The starting design was a 65-residue minibinder with two helices joined by a loop, both of which lay against its target, a probable glycine cleavage system H protein. The structures and binding effects described here were all computed, and none was measured.

Target sequence: MGGQVIEVEVAGVRFLLRKDLRYTESDEWARLEDGVATVGITDFAQKELKDIVGVELPEKGRKVKKGEAVATVESIKATADIYAPLSGEIVDVNEKLLDQPELINDDPYGEGWIFKIKVEDPGEFESLLTPEQYVESVRKRKE

Starting binder sequence: SLRAWQQEFARVFRILRMLRRWLAAQPDPGSPRARRIRDFLRKARAYLVELTARFIRWLRNGGNN

The two are predicted to dock like this:
């Protein structure tokens, strides 16, 4: 899990980002390795949701398009849809989250990963937000 | 709306049931995992109390959204 960690503060919320990731405006992160993207929600998102007690994982083999709702995260007081950051095929899901969904709170960029997509179009990854662009996206929402 | 309230109460009760099941399934009631689940239960119960209070206020205001 190499990569520099950035800590930022927006509107009183401190959260971490990783420089080796790309991000979405709906608070997903993606790491692309050998044509497979690992996807989860950001440290900002898990802090806003607070205690995560459930997850609905997608089926392996499902074909998805960028922006399609793929998974659901449930905290005590909120439910959030998780959208595919990239088009492709779901090739893996983190089944540990069925028993330990709080891994998303504890380690959102590591053990809290949610699903993996075999990427159809690598160019879509280049269009995702950089860490700096993601910070600006959060700032705009909190203003 | 009354349906939105019913859906949220149902969700919270489902969470409470699930958490009780998880806790009962823990082999060691003193483990860090079991303590984390009890903390989730405490917070879910607190949220249910808060939700109930908000619902009562909504009823007193004529049930208008």
């Amino acid at each position: 899990m190499g990569g520099q960690v950035i800590e930022v503060e927006v509107a009183g919320v401190r959260f971490l980002l990783r420089k080796d990731l790309r991000y979405t405006e709906s608070d997903e992160w993606a790491r692309l390795e050998d044509g497979v993207a690992t996807v989860g929600i950001t440290d900002f998102a898990q802090k806003e949701l607070k205690d995560i007690v459930g997850v609905e994982l997608p089926e392996k083999g499902r074909k998805v398009k960028k922006g399609e709702a793929v998974a659901t995260v449930e905290s005590i007081k909120a439910t959030a849809d998780i959208y595919a950051p990239l088009s492709g095929e779901i090739v893996d899901v983190n089944e540990k989250l069925l028993d330990q969904p709080e891994l998303i709170n504890d380690d959102p960029y590591g053990e809290g990963w949610i699903f993996k997509i075999k990427v159809e179009d690598p160019g879509e990854f280049e269009s995702l937000l950089t860490p700096e662009q993601y910070v600006e996206s959060v700032r705009k929402r909190k203003e | 709306s009354l349906r939105a309230w019913q859906q949220e109460f149902a969700r919270v009760f489902r969470i409470l049931r699930m958490l009780r099941r998880w806790l009962a399934a823990q082999p060691d009631p003193g483990s860090p995992r079991a303590r984390r689940i009890r903390d989730f239960l405490r917070k879910a119960r607190a949220y249910l109390v808060e939700l109930t209070a908000r619902f009562i206020r909504w009823l007193r205001n004529g049930g208008n959204n």

On the binder's first helix, R11 rested against the target's E74, formed a salt bridge with it and donated hydrogen bonds to the backbone of S75 and I76. The binder's R14 also paired with E74. Further along, I15 lay against the target's V53 and E74, M18 against V53, and W22 against P101.

On the second helix, R33 formed a salt bridge with the target's E102 and a hydrogen bond to the backbone of D99, while R36 leaned on E102 and paired with D106. The binder's F40 covered the target's D51, V53 and E102, K43 formed a salt bridge with D51, and Y47 rested on I76 and K77. Each round introduced a mutation into the current lead, meaning the best design up to that point, and was judged against that lead.

The first round evaluated W5->H, and the resulting binder was predicted to be far looser than the starting design. W5, near the beginning of the first helix, had made no steady contact with the target, yet with histidine in its place the binder could not be positioned with confidence. The contacts did not explain this. The large indole ring may have supported the binder's own structure in a way that the smaller, more polar imidazole could not.

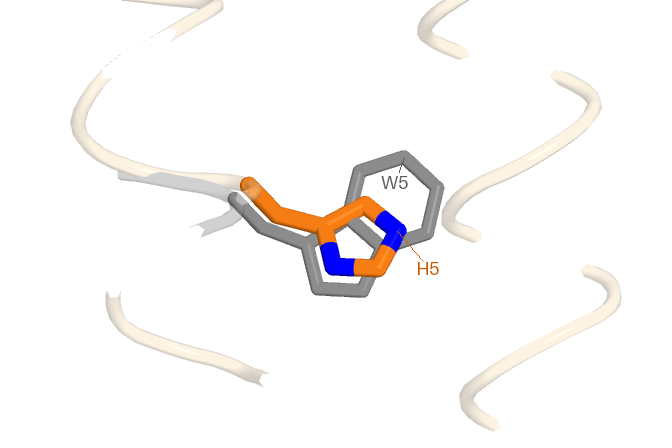
W5->H laid onto the earlier design's pose, with no target residue near enough to draw, in the close-up colours of gray for the old side chain, orange for the new and blue for target residues. Each close-up shows one of several predicted models, with close polar atoms joined by dashes; the description keeps to bonds found in a majority of the models.

In the next round, R54->E appeared inconsequential for predicted binding. This position on the second helix had no lasting contact with the target as either arginine or glutamate, which probably explains why a full reversal of charge was tolerated. Elsewhere, the binder's R11 gained a hydrogen bond to the backbone of the target's K77 and a contact with A78, without evident benefit. The starting design remained the current lead.

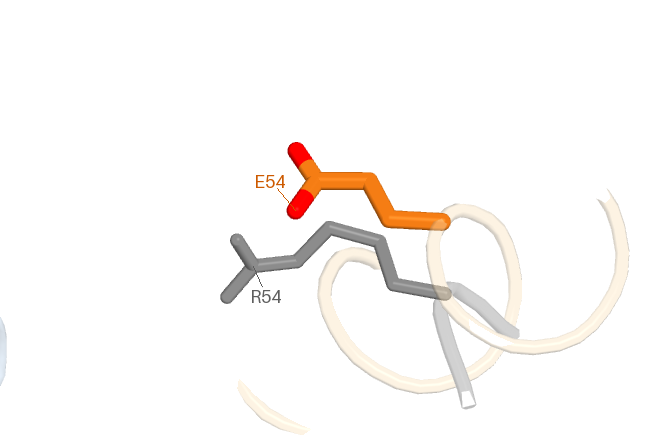
R54->E, with no target residue close enough to be drawn.

Carrying S31->G, the binder formed a modelled interaction that was stronger than that of the current lead. Neither serine nor glycine at this loop position engaged the target, but the nearby R33 now lay against the target's E102 in addition to pairing with its charge. Glycine can adopt backbone angles that are unfavorable for other residues, so it may have let the loop settle and the start of the second helix sit closer. This variant became the current lead.

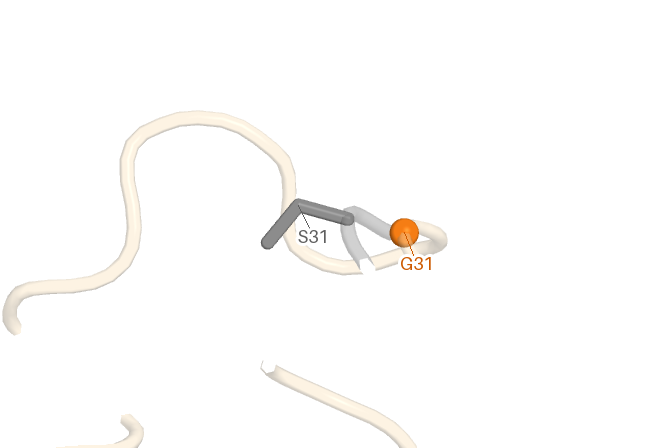
S31->G in the binder's loop, with no target residue within drawing range.

W5->H was then evaluated on the G31 background, and the result was a far looser predicted binder than the current lead. As before, a tryptophan with no persistent target contact gave way to a histidine that left the binding pose uncertain. The same result on both backgrounds suggested that W5 had an indirect role, which the altered loop did not replace. Tryptophan was kept.

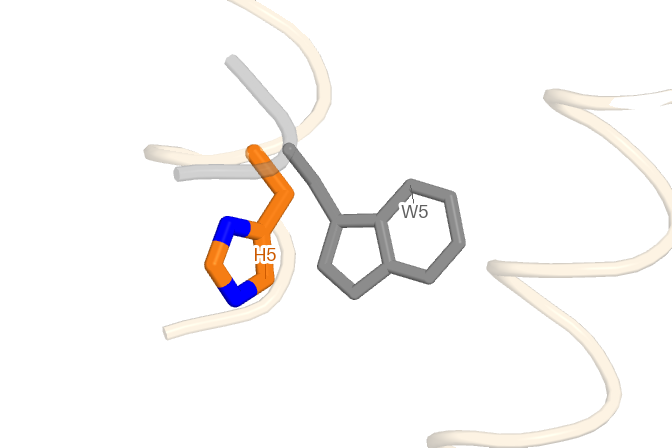
W5->H laid onto the pose of the G31 design, with no target residue near enough to show.

When placed in the current lead, F40->Q appeared favorable to predicted binding. The phenylalanine, on the second helix, had spread across the target's D51, V53 and E102. Glutamine gave up V53 and E102, but stayed against D51 and formed a hydrogen bond with it, while the binder's K43 gained a contact with the target's I76. An aromatic ring offers a carboxylate no good hydrogen-bond donor, so the amide was probably a better match for this acidic spot despite covering less of it. The design with G31 and Q40 became the current lead.

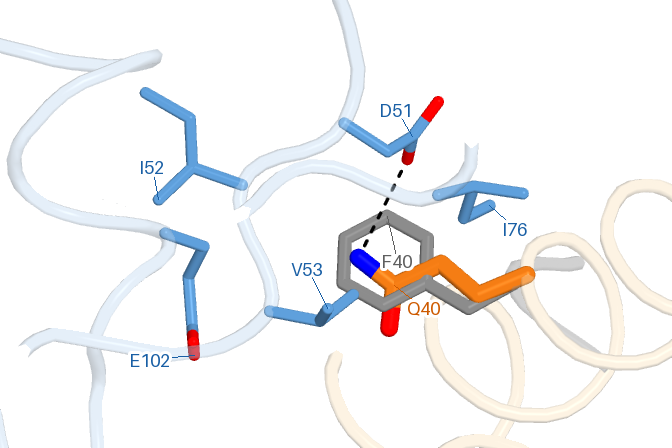
F40->Q, shown with the target's D51, I52, V53, I76 and E102.

With R33->Q, the computed interaction was weaker than that of the current lead. Arginine, near the start of the second helix, had reached the backbone of the target's D99 and held E102 through both close contact and a salt bridge. Glutamine managed only a hydrogen bond to E102. Further away, the binder's K43 lost its contact with I76 and its E50 lost a salt bridge that the lead made with the target's K77, although R11 gained a contact with A78. A shorter, neutral donor was apparently a poor substitute for arginine here, and R33 was retained.

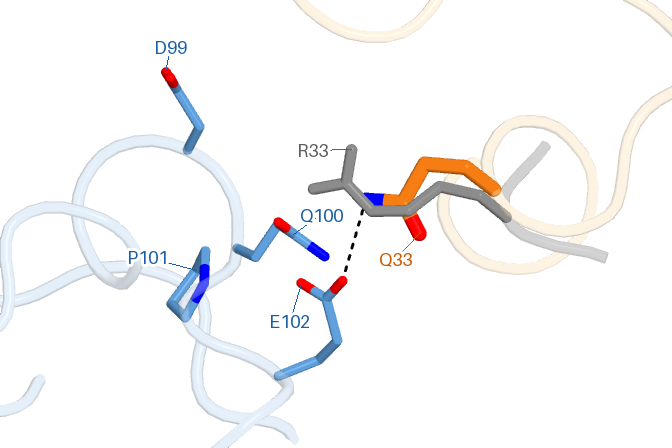
R33->Q, shown with the target's D99, Q100, P101 and E102.

The following round tested Q40->E and gave a binder predicted to be looser than the current lead. Glutamate still lay against the target's D51, but the hydrogen bond was gone and a negative charge now sat beside another. The binder's K43 also lost its contact with I76. Because glutamine and glutamate are nearly identical in shape, the comparison pointed to the exchange of a hydrogen-bond donor for a repelling charge as the likely cause. Q40 stayed.

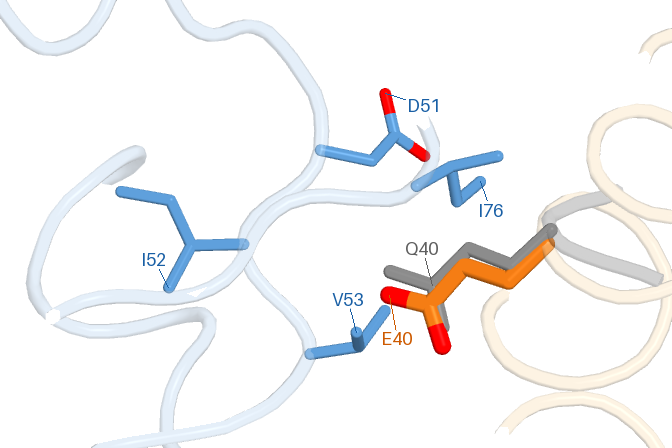
Q40->E beside the target's D51, I52, V53 and I76.

Introducing E8->V seemed highly unfavorable to computed binding. E8, on the first helix, had only grazed the target's K77, but the valine variant had no reliable pose. So slight a contact did not account for so large a loss. Glutamate may have contributed a longer-range attraction to the lysine or helped to stabilize its own helix, and the branched, uncharged valine would be poor at both. The mutation was not carried forward.

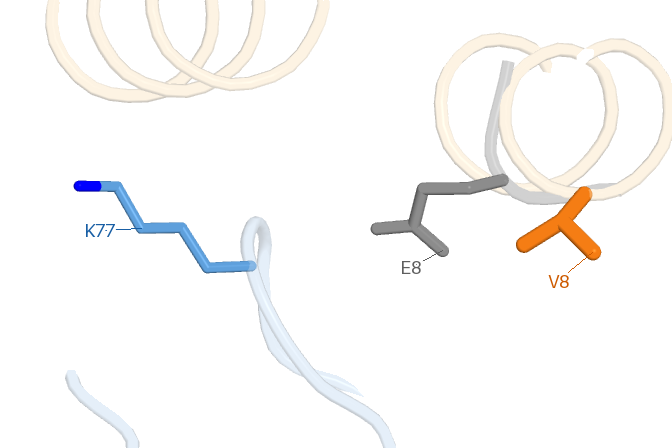
E8->V laid onto the earlier design's pose, with the target's K77.

Bearing E8->W, the binder was predicted to interact far more weakly than the current lead. The marginal contact with the target's K77 again gave way to a complex that could not be modelled with confidence. Since a small and a large hydrophobic residue fared alike, size alone was an unlikely explanation, and the loss of glutamate's charge or polarity was the more plausible common factor. E8 was kept.

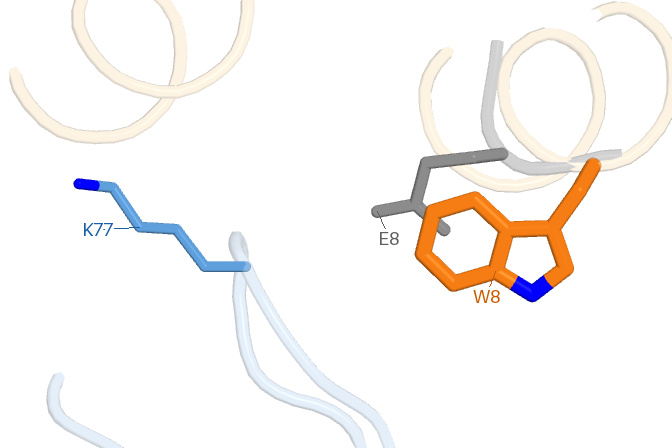
E8->W superimposed on the earlier design's pose, near the target's K77.

The mutation evaluated next was R11->Y, and the modelled binder was far looser than the current lead. Arginine had linked the first helix to the target's E74 and to the backbone of S75 and I76. Tyrosine hydrogen-bonded to the backbone of S75 and A78 and lay along K77, A78 and T79, but no longer engaged E74. The binder's I15 also lost E74 and its Y47 lost I76, while Q40 picked up V53. The new contacts evidently did not make up for the salt bridge and the surrounding fit, so R11 remained.

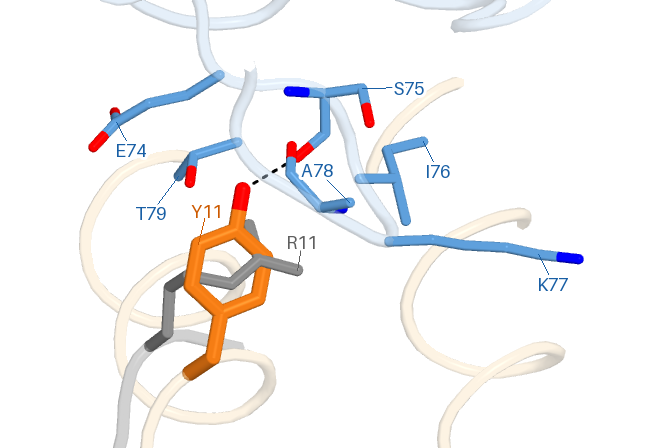
R11->Y against the target's E74, S75, I76, K77, A78 and T79.

In the current lead, Q40->S appeared to be unfavorable to predicted binding. Serine preserved the hydrogen bond to the target's D51 but no longer nestled against that residue, which instead made closer contact with the binder's K43. The hydrogen bond alone therefore seemed insufficient, and the longer side chain of glutamine probably helped by filling the space next to D51. The lead was unchanged.

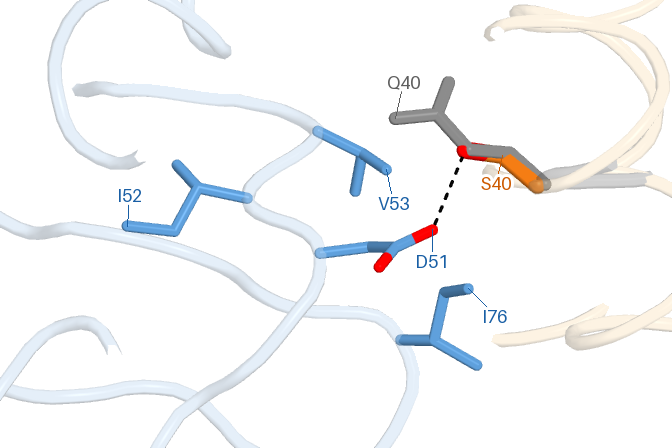
Q40->S, drawn with the target's D51, I52, V53 and I76.

Carrying Q40->H, the binder formed a weaker computed interaction than the current lead did. Histidine lay against the target's D51 and V53, much as the original phenylalanine had, but made no hydrogen bond to D51. This complemented the serine result, in which the bond survived without the close fit. Of the residues tried here, only glutamine supplied both, which was probably its advantage, and it was retained.

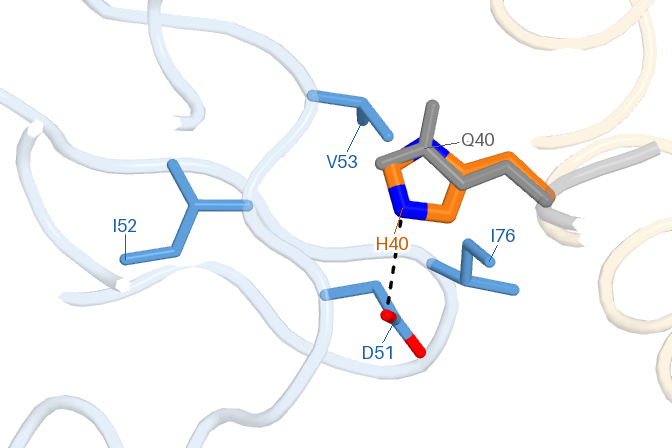
Q40->H, drawn with the target's D51, I52, V53 and I76.

Another round assessed R36->N, which yielded a far looser predicted binder than the current lead. From the second helix, arginine had lain across the target's E102 and formed a salt bridge with D106. The short, neutral asparagine merely brushed E102 and lost D106 altogether. The binder's Q40 also lost its hydrogen bond to D51, although K43 gained closer contact with that aspartate. R36 thus seemed both to bind the target's acidic helix and to help hold its own neighbors in position, and it was kept.

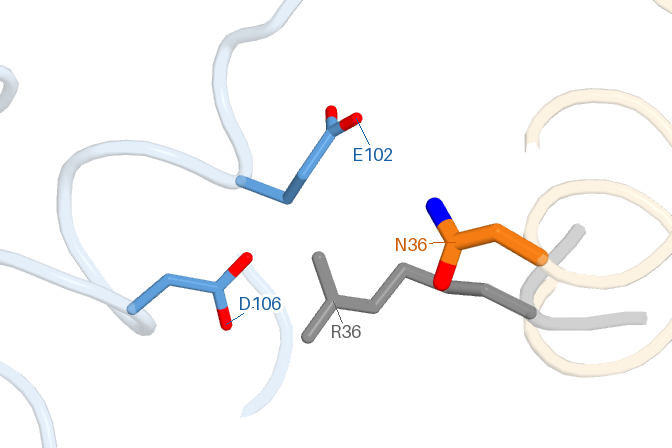
R36->N, shown with the target's E102 and D106.

The mutation R14->F appeared detrimental to modelled binding. The arginine, on the first helix, had formed a salt bridge with the target's E74, whereas phenylalanine found no stable partner on the target. The cost was smaller than that of replacing R11 with tyrosine, consistent with R14 having a supporting role at the same glutamate. The current lead kept R14.

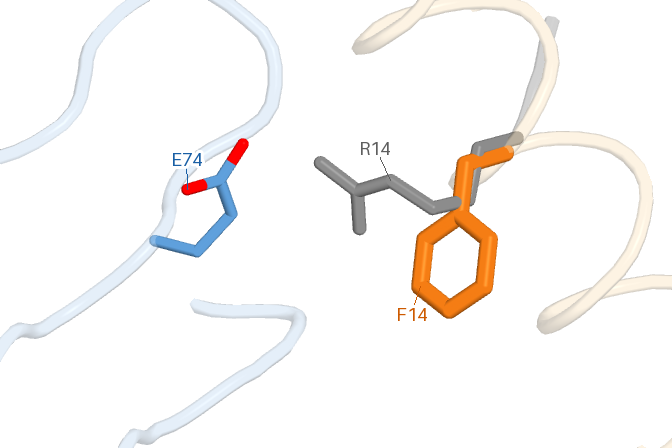
R14->F, shown with the target's E74.

With R33->T in place, the binder's predicted interaction was weaker than that of the current lead. Threonine made no sustained contact with the target, so the hydrogen bond to the D99 backbone and all engagement of E102 from this position disappeared. It was probably too short to span the gap and, like glutamine, lacked the charge to pair with E102. The mutation was set aside.

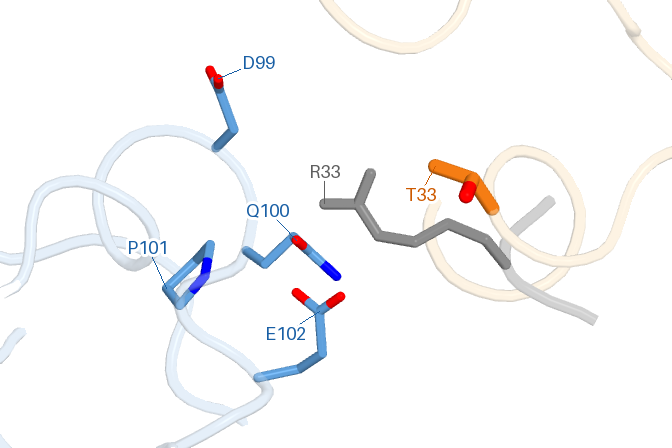
R33->T near the target's D99, Q100, P101 and E102.

Evaluation of R11->T gave a binder computed to be far looser than the current lead. In place of arginine's hold on the target's E74 and the adjoining backbone, there was no dependable pose at all. Threonine has neither the reach nor the positive charge of arginine, and its small hydroxyl group was unlikely to bridge these sites. R11 stayed in the lead.

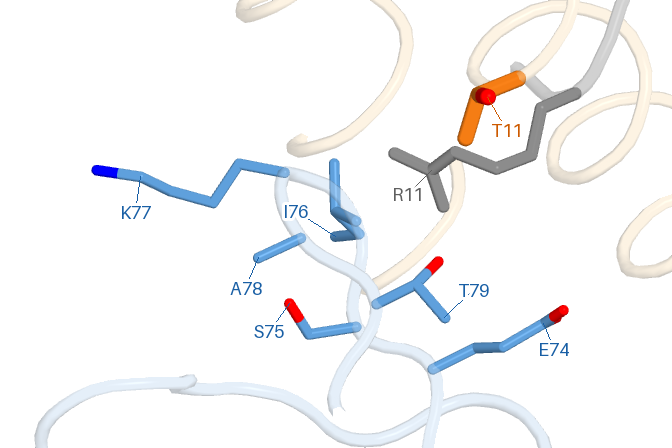
R11->T, with the target's residues E74 through T79.

Placed in the current lead, R11->M seemed strongly unfavorable to predicted binding. This variant also could not be placed on the target with confidence. Methionine is long and flexible, and might have imitated the way arginine's aliphatic stem rested on the target's E74, but it offers no charge and no side-chain hydrogen-bond donor. Together with tyrosine and threonine, it suggested that the guanidinium group was what this site required. Arginine was again retained.

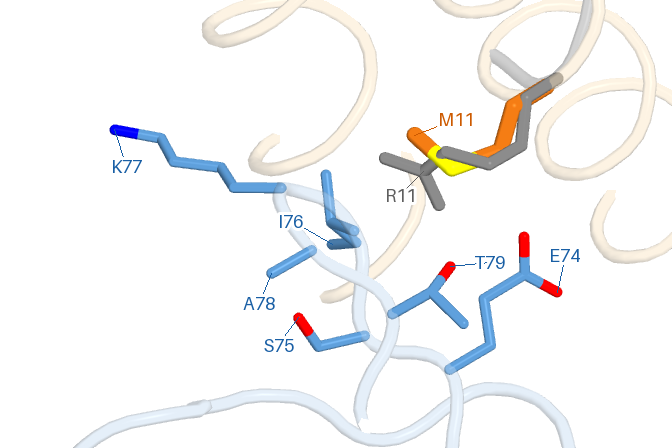
R11->M laid onto the earlier design's pose, with the target's residues E74 through T79.

Carrying R33->H, the binder made a modelled interaction that fell short of the current lead's. Histidine only skimmed the target's E102, reproducing neither arginine's salt bridge nor its hydrogen bond to the D99 backbone. Being shorter and mostly uncharged at neutral pH, it probably shared the limitations of glutamine and threonine. The lead kept R33.

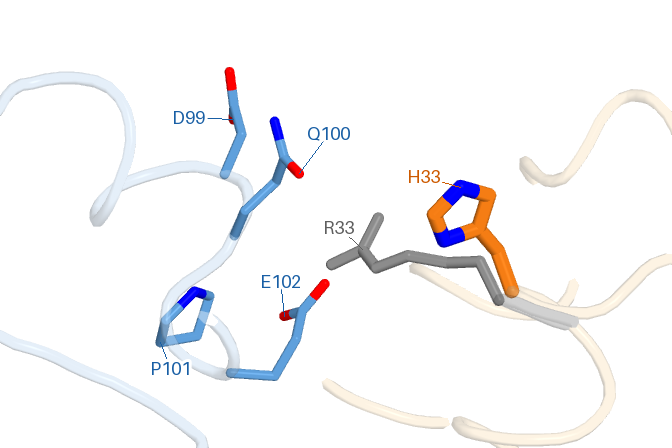
R33->H near the target's D99, Q100, P101 and E102.

The best design overall therefore carried S31->G/F40->Q. It was predicted to bind far better than the starting design, and its interface was modelled with confidence.

Final binder sequence: SLRAWQQEFARVFRILRMLRRWLAAQPDPGGPRARRIRDQLRKARAYLVELTARFIRWLRNGGNN

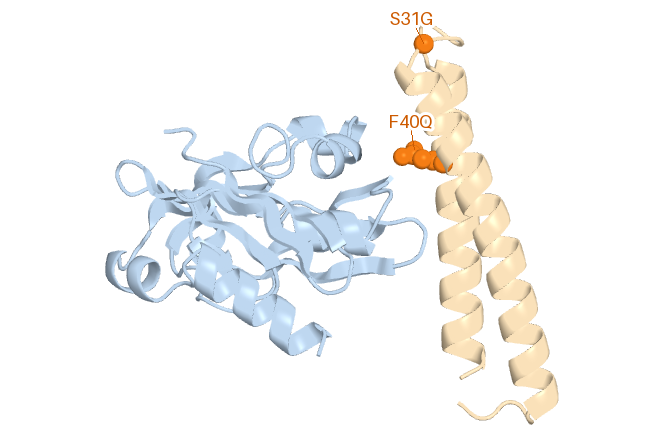
The whole final complex, with the target in pale blue, the binder in pale orange and the side chains that differ from the start as orange spheres.

Taken together, the predictions favored a binder that met this target's acidic surface with long, positively charged side chains. The largest computed losses among the main contacts came at R11, which joined the target's E74 to the backbone of S75 and I76, and at R36, which spanned E102 and D106. The binder's R14 at E74 and R33 at E102 and D99 were also preferred to every replacement tried. At position 40, the predictions favored a neutral hydrogen-bond donor long enough to lie against the target's D51, with glutamine outperforming aromatic, short and acidic alternatives. Glycine was preferred to serine at loop position 31, while position 54 tolerated a charge reversal.

The rest of the modelled interface was never varied, so its requirements remained untested. It included the hydrophobic contacts of the binder's I15, M18, W22 and Y47 around the target's V53, P101 and I76, the salt bridges from K43 to the target's D51 and from E50 to its K77, and a possible repulsion between the binder's D39 and D51. The predictions argued against replacing the interface arginines with neutral residues, against placing a negative charge at position 40, and against treating W5 or E8 as dispensable simply because they made little or no contact with the target.